# Fitting a nanobody to ribosomal protein bS16

How does a binder grip a surface where oily side chains lie among charged ones? This site on small ribosomal subunit protein bS16, from Fibrobacterota, combines helices bearing hydrophobic, basic and acidic residues with a tail rich in lysine and arginine. Covering nonpolar surface is generally favorable, but stripping water from a charge is costly unless a partner takes its place.

Target sequence: MPVKIRLARTGRKKIAKFRIVAADSRMTRDGRFLENIGTYDPQANPKVFEFNADRMNHWIKSGAQPTVTVKNLLKQDRFFEKMEGLEKGLTPEQLGVERKGERKRKPKPKKEKKS

Starting nanobody sequence: EVQLVESGGGLVQPGGSLRLSCAASGFFFNYYAMSWVRQAPGKGLEWVATISDEGDRTYYVDSVKGRFTISRDNAKKSLYLQMNSLRAEDTAVYYCARHKYAGDFDPENVEIDHRGQGTLVTVSS

The predicted pose of the binder on its target:
């Protein structure tokens, strides 16, 4: 049966904060899951979408299917392009990949650099 | 390493049919929109068709609408082009092509970063 990568609430009511989990698609949403991979906090500023990239990569390559929401977050993060670049030996800075989510927030003016 | 290997080309008479296949490996195939492009002898690349990552949206150049069908099988990491009612002007090397980004794309502005070696389709009497 397929494994899903989905968001699971932290269990605190009125808090829109989530764990990112790998879970068997037949498991109920009673809190059972195979692995906690990370955290998504859409109310944080900046928004938090942080996860163990090696574990995310492992699950996806093993055939796990992200839900629509997780898939969109991974696309906005440029996860797929980043992992391809890392396999080629590039650092995230060398990749120069712009995140889609940052386009929707005004960049804060950077303080003038000394030099 | 991104690999795209096309197959299924050949010699066919006008009005005939061929099915092209593309085997993909070395990247997250299921998360990328894919395209077929072709190059006729002595000509530049022409975009032919695009399919979304989940296969639910397809786009075609006007000259092939109604004759060609793009499809994909994400479990097999494969892209296909069914070509029916072939014409002499369809003669070209056909390439399986990956879009540059895993995400939304503009169907009128397709960006390609990888293609395979190509498979030759010759439509001749």
């Amino acid at each position: 049966m397929p494994v899903k990568i989905r968001l699971a609430r932290t269990g605190r009511k009125k808090i829109a904060k989530f764990r990112i989990v790998a879970a068997d698609s037949r498991m109920t949403r009673d809190g059972r899951f195979l692995e906690n991979i990370g955290t998504y906090d859409p109310q944080a500023n900046p928004k938090v979408f942080e996860f163990n990239a090696d574990r995310m990569n492992h699950w996806i390559k093993s055939g796990a299917q992200p839900t629509v929401t997780v898939k969109n977050l991974l696309k906005q993060d440029r996860f797929f392009e980043k992992m391809e670049g890392l396999e080629k030996g590039l650092t995230p800075e060398q990749l120069g990949v712009e995140r889609k989510g940052e386009r929707k927030r005004k960049p804060k003016p950077k303080k003038e650099k000394k030099s | 390493e991104v690999q795209l290997v096309e197959s299924g080309g050949g010699l066919v008479q006008p009005g005939g049919s061929l099915r092209l296949s593309c085997a993909a490996s070395g990247f997250f195939f299921n998360y990328y929109a894919m395209s077929w492009v072709r190059q006729a002898p002595g000509k530049g690349l022409e975009w032919v068709a695009t399919i979304s990552d989940e296969g639910d949206r397809t786009y075609y150049v006007d000259s092939v609408k109604g004759r060609f069908t793009i499809s994909r099988d994400n479990a097999k990491k494969s892209l296909y082009l069914q070509m029916n009612s072939l014409r002499a002007e369809d003669t070209a090397v056909y390439y399986c092509a990956r879009h540059k980004y895993a995400g939304d794309f503009d169907p009128e502005n397709v960006e390609i970063d990888h293609r395979g070696q190509g498979t030759l389709v010759t439509v001749s009497s």

All structures and all gains or losses in binding are computed predictions, with no measurement to confirm them. Each mutant is compared with the reference, the best design so far. Mutations are always in the binder, and numbering is sequential along each chain, with no antibody scheme applied.

## 1. E54K+G103A

What is E54K+G103A likely to do to binding? It is predicted to diminish it.

In the starting design, Glu54 of CDR2 forms a salt bridge with target Lys71, while Gly103 of CDR3 grazes target Lys75. The mutant cannot be placed reliably on the target. Setting a lysine opposite another lysine plausibly turns attraction into repulsion, though the added methyl at 103 may also matter.

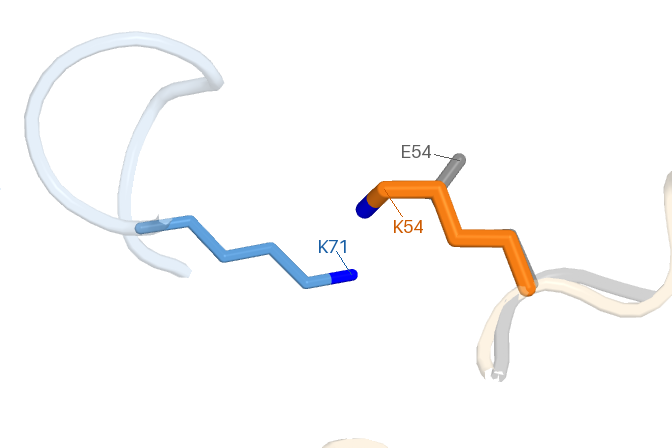
E54K overlaid on the reference pose near target Lys71, with the old side chain gray, the new one orange and target residues blue. Here and below, any dashes link polar atoms that lie close in one sampled model; the text follows the consensus of the predictions, so the two can differ.

## 2. F28Y+Y31L

Will F28Y+Y31L let the binder engage the target more strongly? No, weaker binding is predicted.

Both rings belong to CDR1. Phe28 rests against target Ile60, Lys61, Phe79 and Phe80, and the binder's Tyr31 against target Ile60, Pro66, Lys71 and Phe80. No dependable pose emerges for the mutant. A hydroxyl at 28 may be awkward to bury, or leucine may cover this largely nonpolar patch less fully.

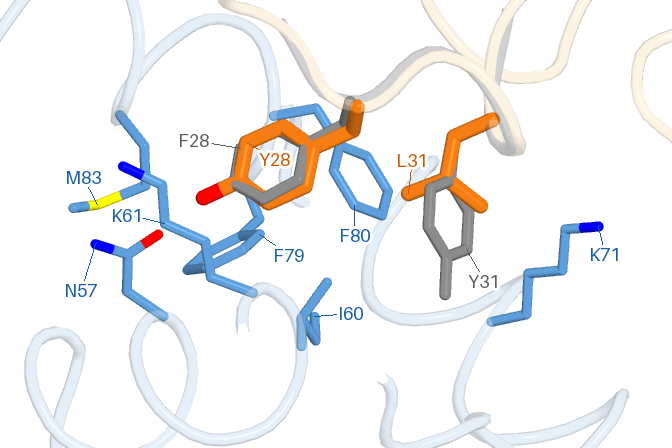
F28Y+Y31L overlaid on the reference pose, with target Ile60, Lys61, Lys71 and Phe80.

## 3. Y31F+E108P

Does Y31F+E108P bind less well than the reference? Yes, it is predicted to.

Binder Tyr31 loses its hydroxyl beside target Pro66 and Lys71, while Glu108 of CDR3 has no lasting target contact to lose. The mutant's placement is uncertain. The hydroxyl may suit the patch's polar edge, or proline may bend CDR3 unfavorably.

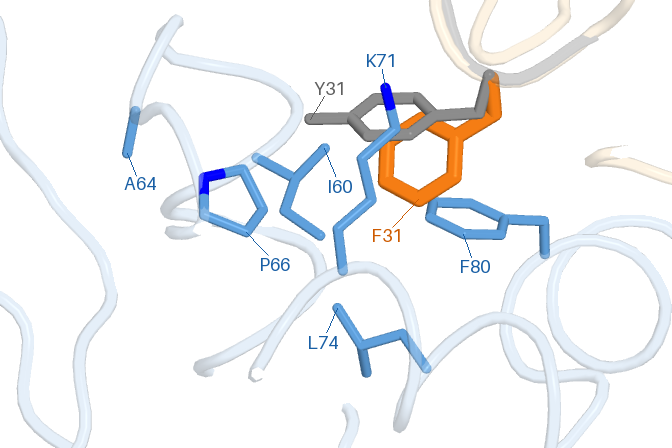
Y31F overlaid on the reference pose, with target Ile60, Pro66, Lys71 and Phe80.

## 4. G103D+I112L

Would you regret ordering G103D+I112L? Probably not, since predicted binding improves.

Where the binder's Gly103 only brushes target Lys75, aspartate packs against it and forms a salt bridge with target Arg78. The pose shifts, and binder Ala102 also settles against Lys75. Position 112 of CDR3 makes no steady contact before or after. An acid beside these basic residues is the likeliest explanation, although the mutations are not tested separately. Both carry forward into the new reference.

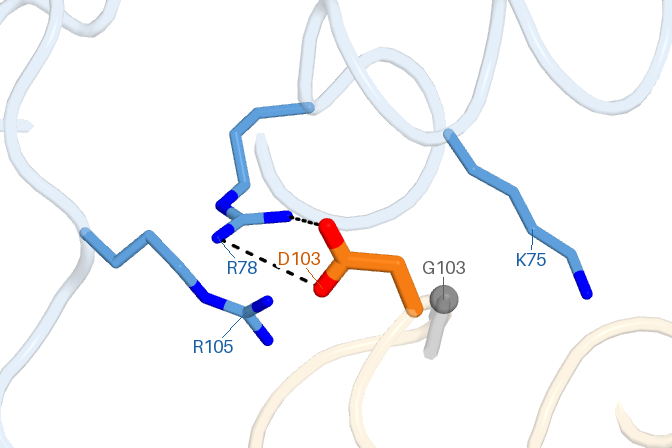
G103D with target Lys75, Arg78 and Arg105, the old binder overlaid on the new pose.

## 5. Y31F+L112T

Would you expect Y31F+L112T to improve, impair or maintain binding? The prediction is that it impairs binding.

Binder Phe31 meets the same target residues as the tyrosine: Ile60, Pro66, Lys71 and Phe80. Binder position 112 still has no regular partner, but the pose moves and Ala102 loses its packing on target Lys75. Contacts at the mutated positions do not explain the decline, so the effect may be indirect.

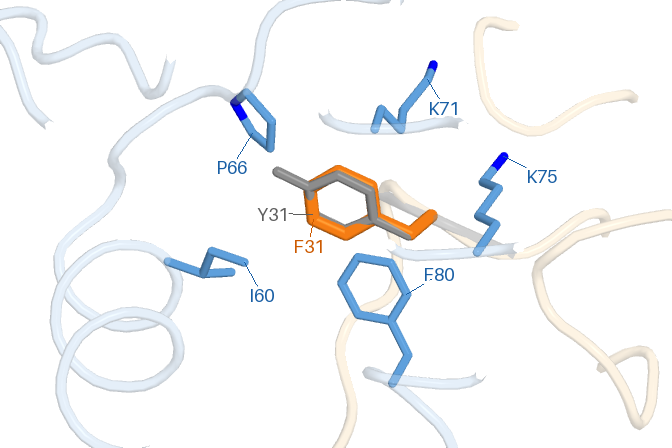
Y31F with target Ile60, Pro66, Lys71 and Phe80, the old binder overlaid on the new pose.

## 6. F28V+E111R

What is F28V+E111R likely to do to binding? It is expected to diminish it greatly.

In the reference, binder Phe28 lies among target Ile60, Lys61, Phe80 and Met83, whereas Glu111 of CDR3 has no stable contact. The mutant finds no convincing pose. Valine is probably too short to replace the ring, and exchanging an acid for arginine may also be unwelcome near so basic a target.

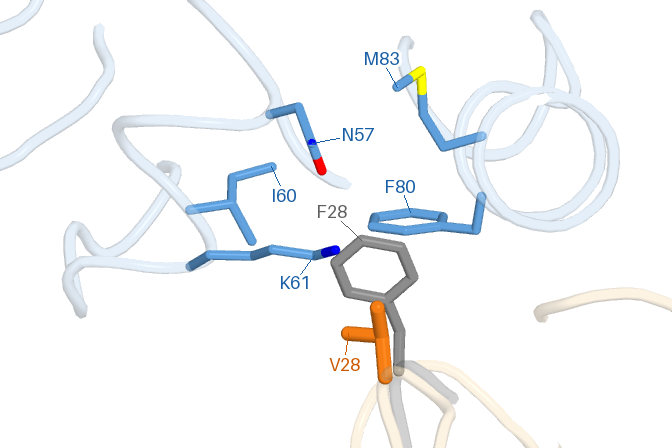
F28V overlaid on the reference pose, with target Ile60, Lys61, Phe80 and Met83.

## 7. Y32H+D104Q

Will Y32H+D104Q tighten the binder's hold? No, the predicted hold is much weaker.

Tyr32 of CDR1 leans on target Phe80, while Asp104 of CDR3 has no consistent partner. The mutant's contacts cannot be assigned with confidence. Histidine, smaller and more polar, may cover the target's ring poorly, and removing an acid may weaken long-range attraction to the basic tail.

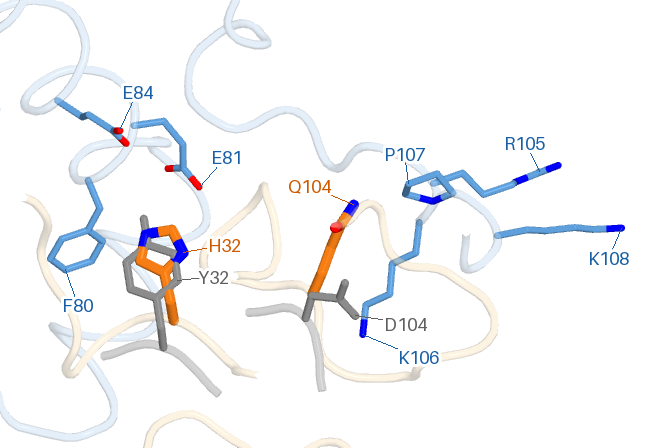
Y32H+D104Q with target Phe80, Glu84, Arg105 and Lys106.

## 8. A102P+D103G

Does A102P+D103G bind less well than the reference? Yes, far less well in the prediction.

Binder Ala102 packs against target Lys75 and makes a backbone hydrogen bond to target Glu81, while binder Asp103 pairs with target Arg78. No clear binding mode remains. Proline lacks a backbone NH to donate and glycine has no charge, so either could loosen this part of CDR3.

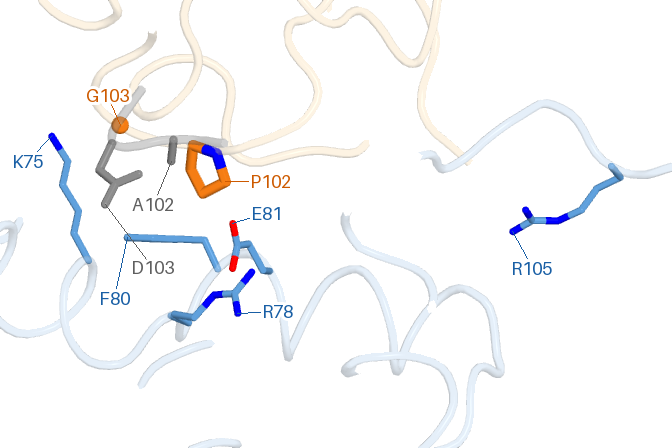
A102P+D103G with target Lys75, Arg78 and Glu81.

## 9. R98N+H114R

Is R98N+H114R an order you would regret? Probably, as predicted binding falls sharply.

At opposite ends of CDR3, Arg98 forms a salt bridge with target Glu84 and His114 just reaches the same acid. The mutant has no trustworthy pose. Asparagine is short and neutral, so it cannot keep the bridge, and an arginine at 114 apparently does not compensate.

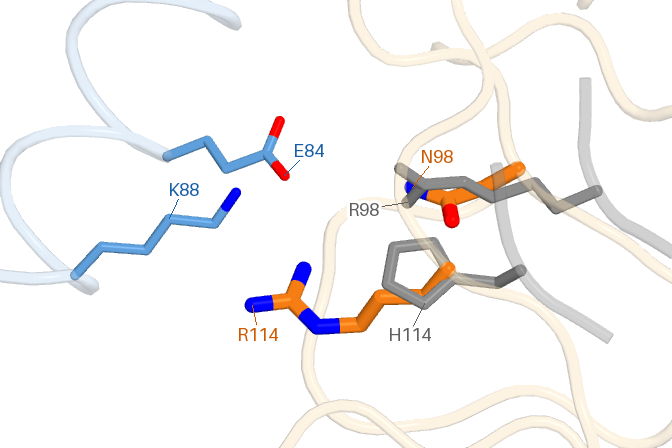
R98N+H114R with target Glu84 and Lys88.

## 10. D53E+D104Q

Should D53E+D104Q improve, impair or maintain binding? It is predicted to impair it severely.

Asp53 of CDR2 forms salt bridges with target Lys71 and Lys75. Glutamate keeps the charge, but its extra methylene may misplace it; the mutant's pose is too uncertain to tell. D104Q, though it removes no steady contact, also appears in mutant 7 and could contribute to both losses.

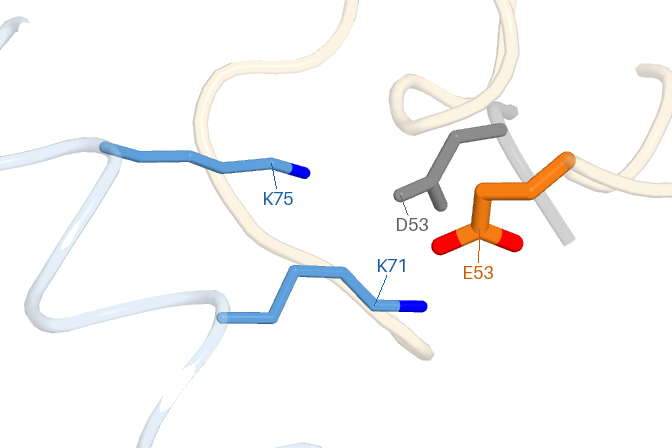
D53E with target Lys71 and Lys75.

## 11. R98Y+H114Q

What is R98Y+H114Q likely to do to binding? A large drop is predicted.

Binder Arg98 again gives up the charge that pairs with target Glu84, this time for a bulky ring, and the lightly touching His114 changes too. The complex cannot be modelled confidently. Together with mutant 9, this suggests a preference for a cation at 98, but both mutants also lack His114.

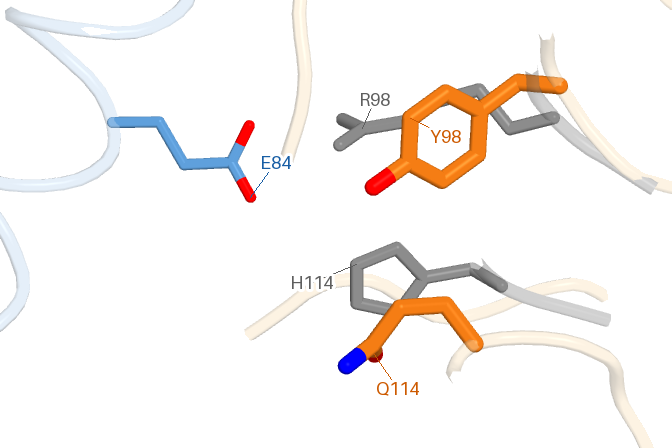
R98Y+H114Q overlaid on the reference pose, with target Glu84.

## 12. E54D+R98K

Will E54D+R98K let the binder engage more strongly? Yes, according to the prediction.

Both mutations keep their charge on a shorter side chain, and both lose their salt bridge: binder Asp54 no longer holds target Lys71, and binder Lys98 only skims target Glu84. In the shifted pose, however, binder Phe28 gains packing and a backbone hydrogen bond with Glu84, and binder Tyr31 gains a backbone hydrogen bond to target Lys75. The smaller side chains may let CDR1 seat more closely. This mutant becomes the reference.

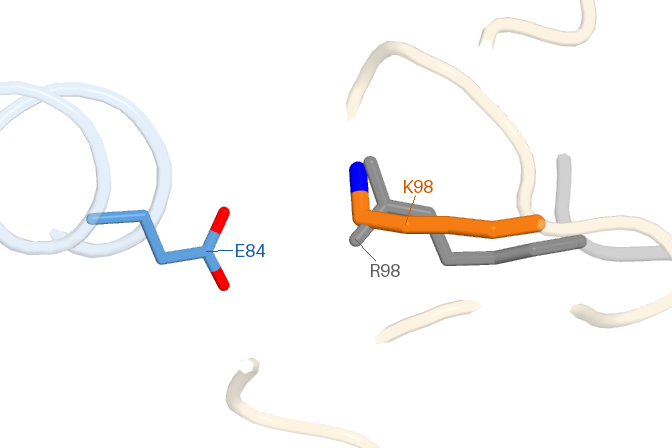
R98K with target Glu84.

## 13. Y32I+A102N

Does Y32I+A102N bind less well than the reference? Yes, computed binding is much poorer.

In the reference, binder Tyr32 packs against target Phe80 and Glu84 and hydrogen-bonds to the latter. Binder Ala102 makes backbone hydrogen bonds to target Lys75 and Glu81. Neither replacement keeps a steady contact. The binder shifts, bringing its Tyr101 onto Phe80 and Glu84 but losing the CDR1 contacts gained in mutant 12. The close fit seems to need the ring at 32, the small residue at 102, or both.

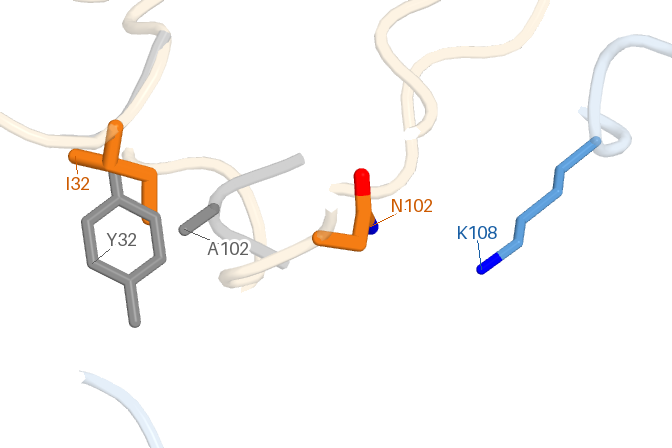
Y32I+A102N with target Lys108, the old binder overlaid on the new pose.

## 14. D106Y+V110P

Would ordering D106Y+V110P be cause for regret? No, better binding is predicted.

Asp106 of CDR3 has no settled partner, but tyrosine lies against target Arg103 and Lys106 and hydrogen-bonds to the backbone of target Lys104. Long basic side chains offer good packing surfaces for a ring, which may explain the gain. Binder Pro110, like the valine, makes no steady contact, though it could stiffen the loop. The pose adjusts, costing binder Tyr31 its backbone bond to target Lys75. Both mutations join the reference.

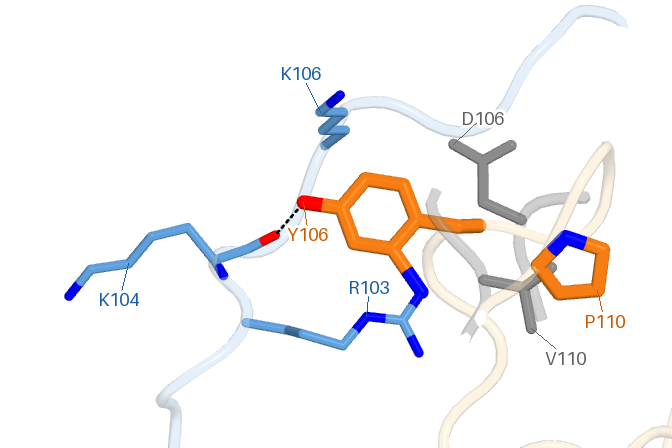
D106Y+V110P with target Arg103, Lys104 and Lys106, the old binder overlaid on the new pose.

## 15. D54Y+D56V

Is D54Y+D56V likely to improve, impair or maintain binding? It is expected to impair it greatly.

In CDR2, Asp54 now makes glancing contact with target Lys71, and the binder's Asp56 has none that persists. The mutant lacks a reliable pose, and such sparse contacts do not explain why. Trading acids for hydrophobic residues may reduce overall electrostatic attraction or reshape the loop.

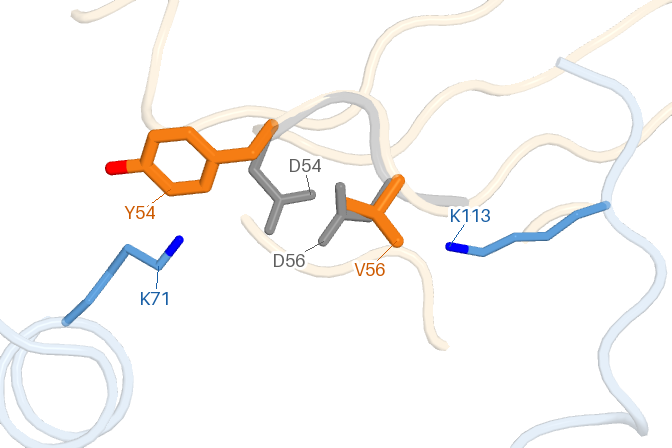
D54Y+D56V overlaid on the reference pose, with target Lys71 and Lys113.

## 16. Y31L+R57Y

What should Y31L+R57Y do to binding? The prediction is a steep decline.

Arg57 of CDR2 packs against target Lys108 despite their like charges, so tyrosine might relieve repulsion. Yet the binder also loses its Tyr31 ring from target Ile60, Pro66, Lys71 and Phe80, and no well-defined complex results. Y31L is shared with mutant 2, making it the likelier culprit without isolating it.

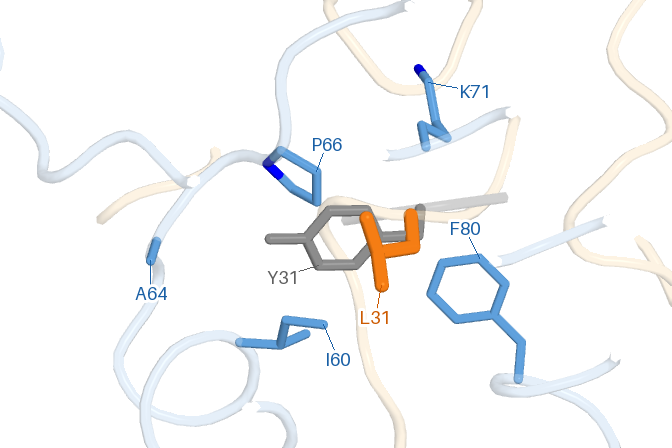
Y31L with target Ile60, Pro66, Lys71 and Phe80.

## 17. K98R+Y106D

Will K98R+Y106D make the binder engage more strongly? No, it is modelled as engaging less strongly.

Both mutations restore starting residues. Binder Arg98 regains its salt bridge to target Glu84, and binder Asp106 forms one with target Lys106. However, the tyrosine's contacts with target Arg103 and Lys104 disappear, and binder Phe27 and Phe28 lose their hold on Glu84. Here, packing and backbone hydrogen bonds appear to be worth more than the added ion pairs.

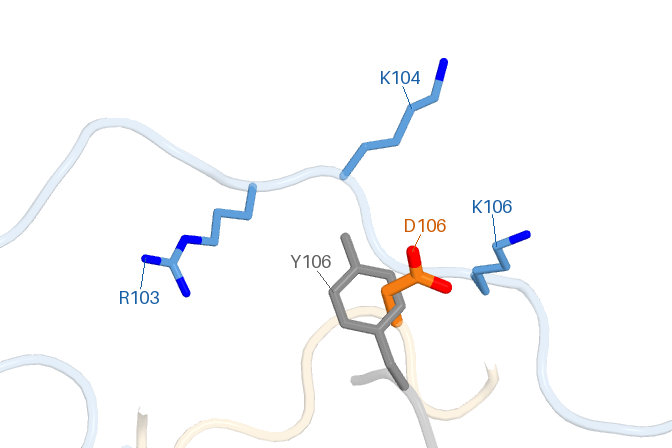
Y106D with target Arg103, Lys104 and Lys106.

## 18. F28K+F105Y

Does F28K+F105Y bind less well than the reference? Yes, by a wide predicted margin.

Binder Phe28 nestles among target Ile60, Lys61, Phe80, Met83 and Glu84, while Phe105 of CDR3 only grazes target Arg103 and Arg105. The mutant's position is unresolved. Putting a charge into the largely hydrophobic patch probably costs more than adding a peripheral hydroxyl, although their effects are not separated.

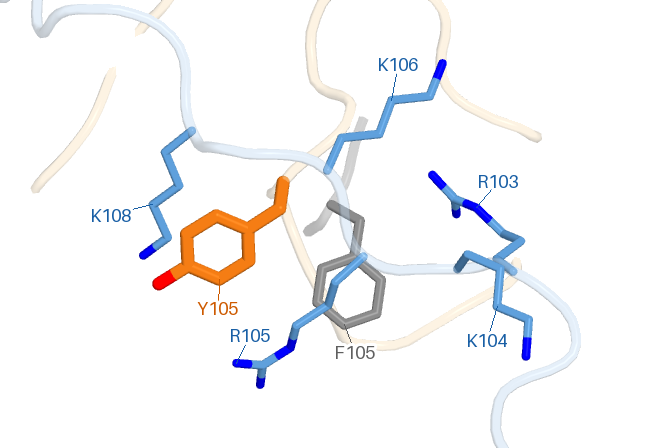
F105Y overlaid on the reference pose, with target Arg103, Arg105 and Lys106.

## What the target asks of a binder

The best design is mutant 14, which carries E54D+R98K+G103D+D106Y+V110P+I112L. It is predicted to bind far better than the start, and its interface is modelled with moderate confidence.

Final sequence: EVQLVESGGGLVQPGGSLRLSCAASGFFFNYYAMSWVRQAPGKGLEWVATISDDGDRTYYVDSVKGRFTISRDNAKKSLYLQMNSLRAEDTAVYYCAKHKYADDFYPENPELDHRGQGTLVTVSS

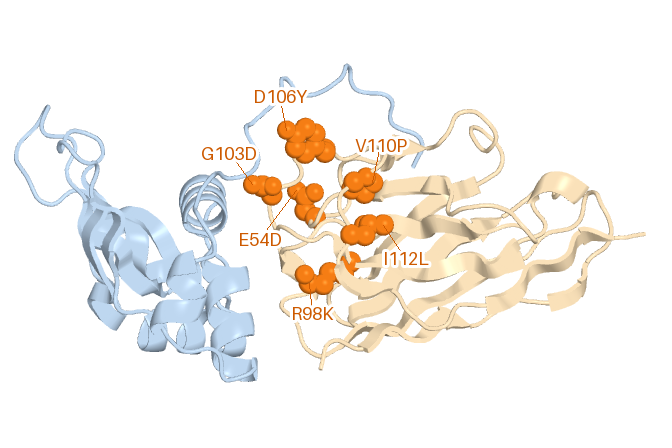
The final complex, with the target pale blue, the binder pale orange and side chains that differ from the start as orange spheres.

Because the mutations come in pairs, preferences at single positions are inferences. The predictions favor an aromatic CDR1, with Phe28, Tyr31 and Tyr32 covering the patch around target Ile60 and Phe80. They favor acids facing the helical basic residues: binder Asp53 for target Lys71 and Lys75, and binder Asp103 for target Arg78. Nearby, the binder's small Ala102 makes backbone hydrogen bonds, and its Tyr106 gives the target's basic tail a ring to lie against. The compact charged pair of binder Asp54 and Lys98 is preferred to the longer originals, even at the expense of salt bridges.

The predictions argue against replacing those CDR1 rings, putting proline or asparagine at 102, lengthening Asp53, removing the positive charge at 98, or stripping acids from CDR2. Overall, they favor charge matching that leaves room for close aromatic packing.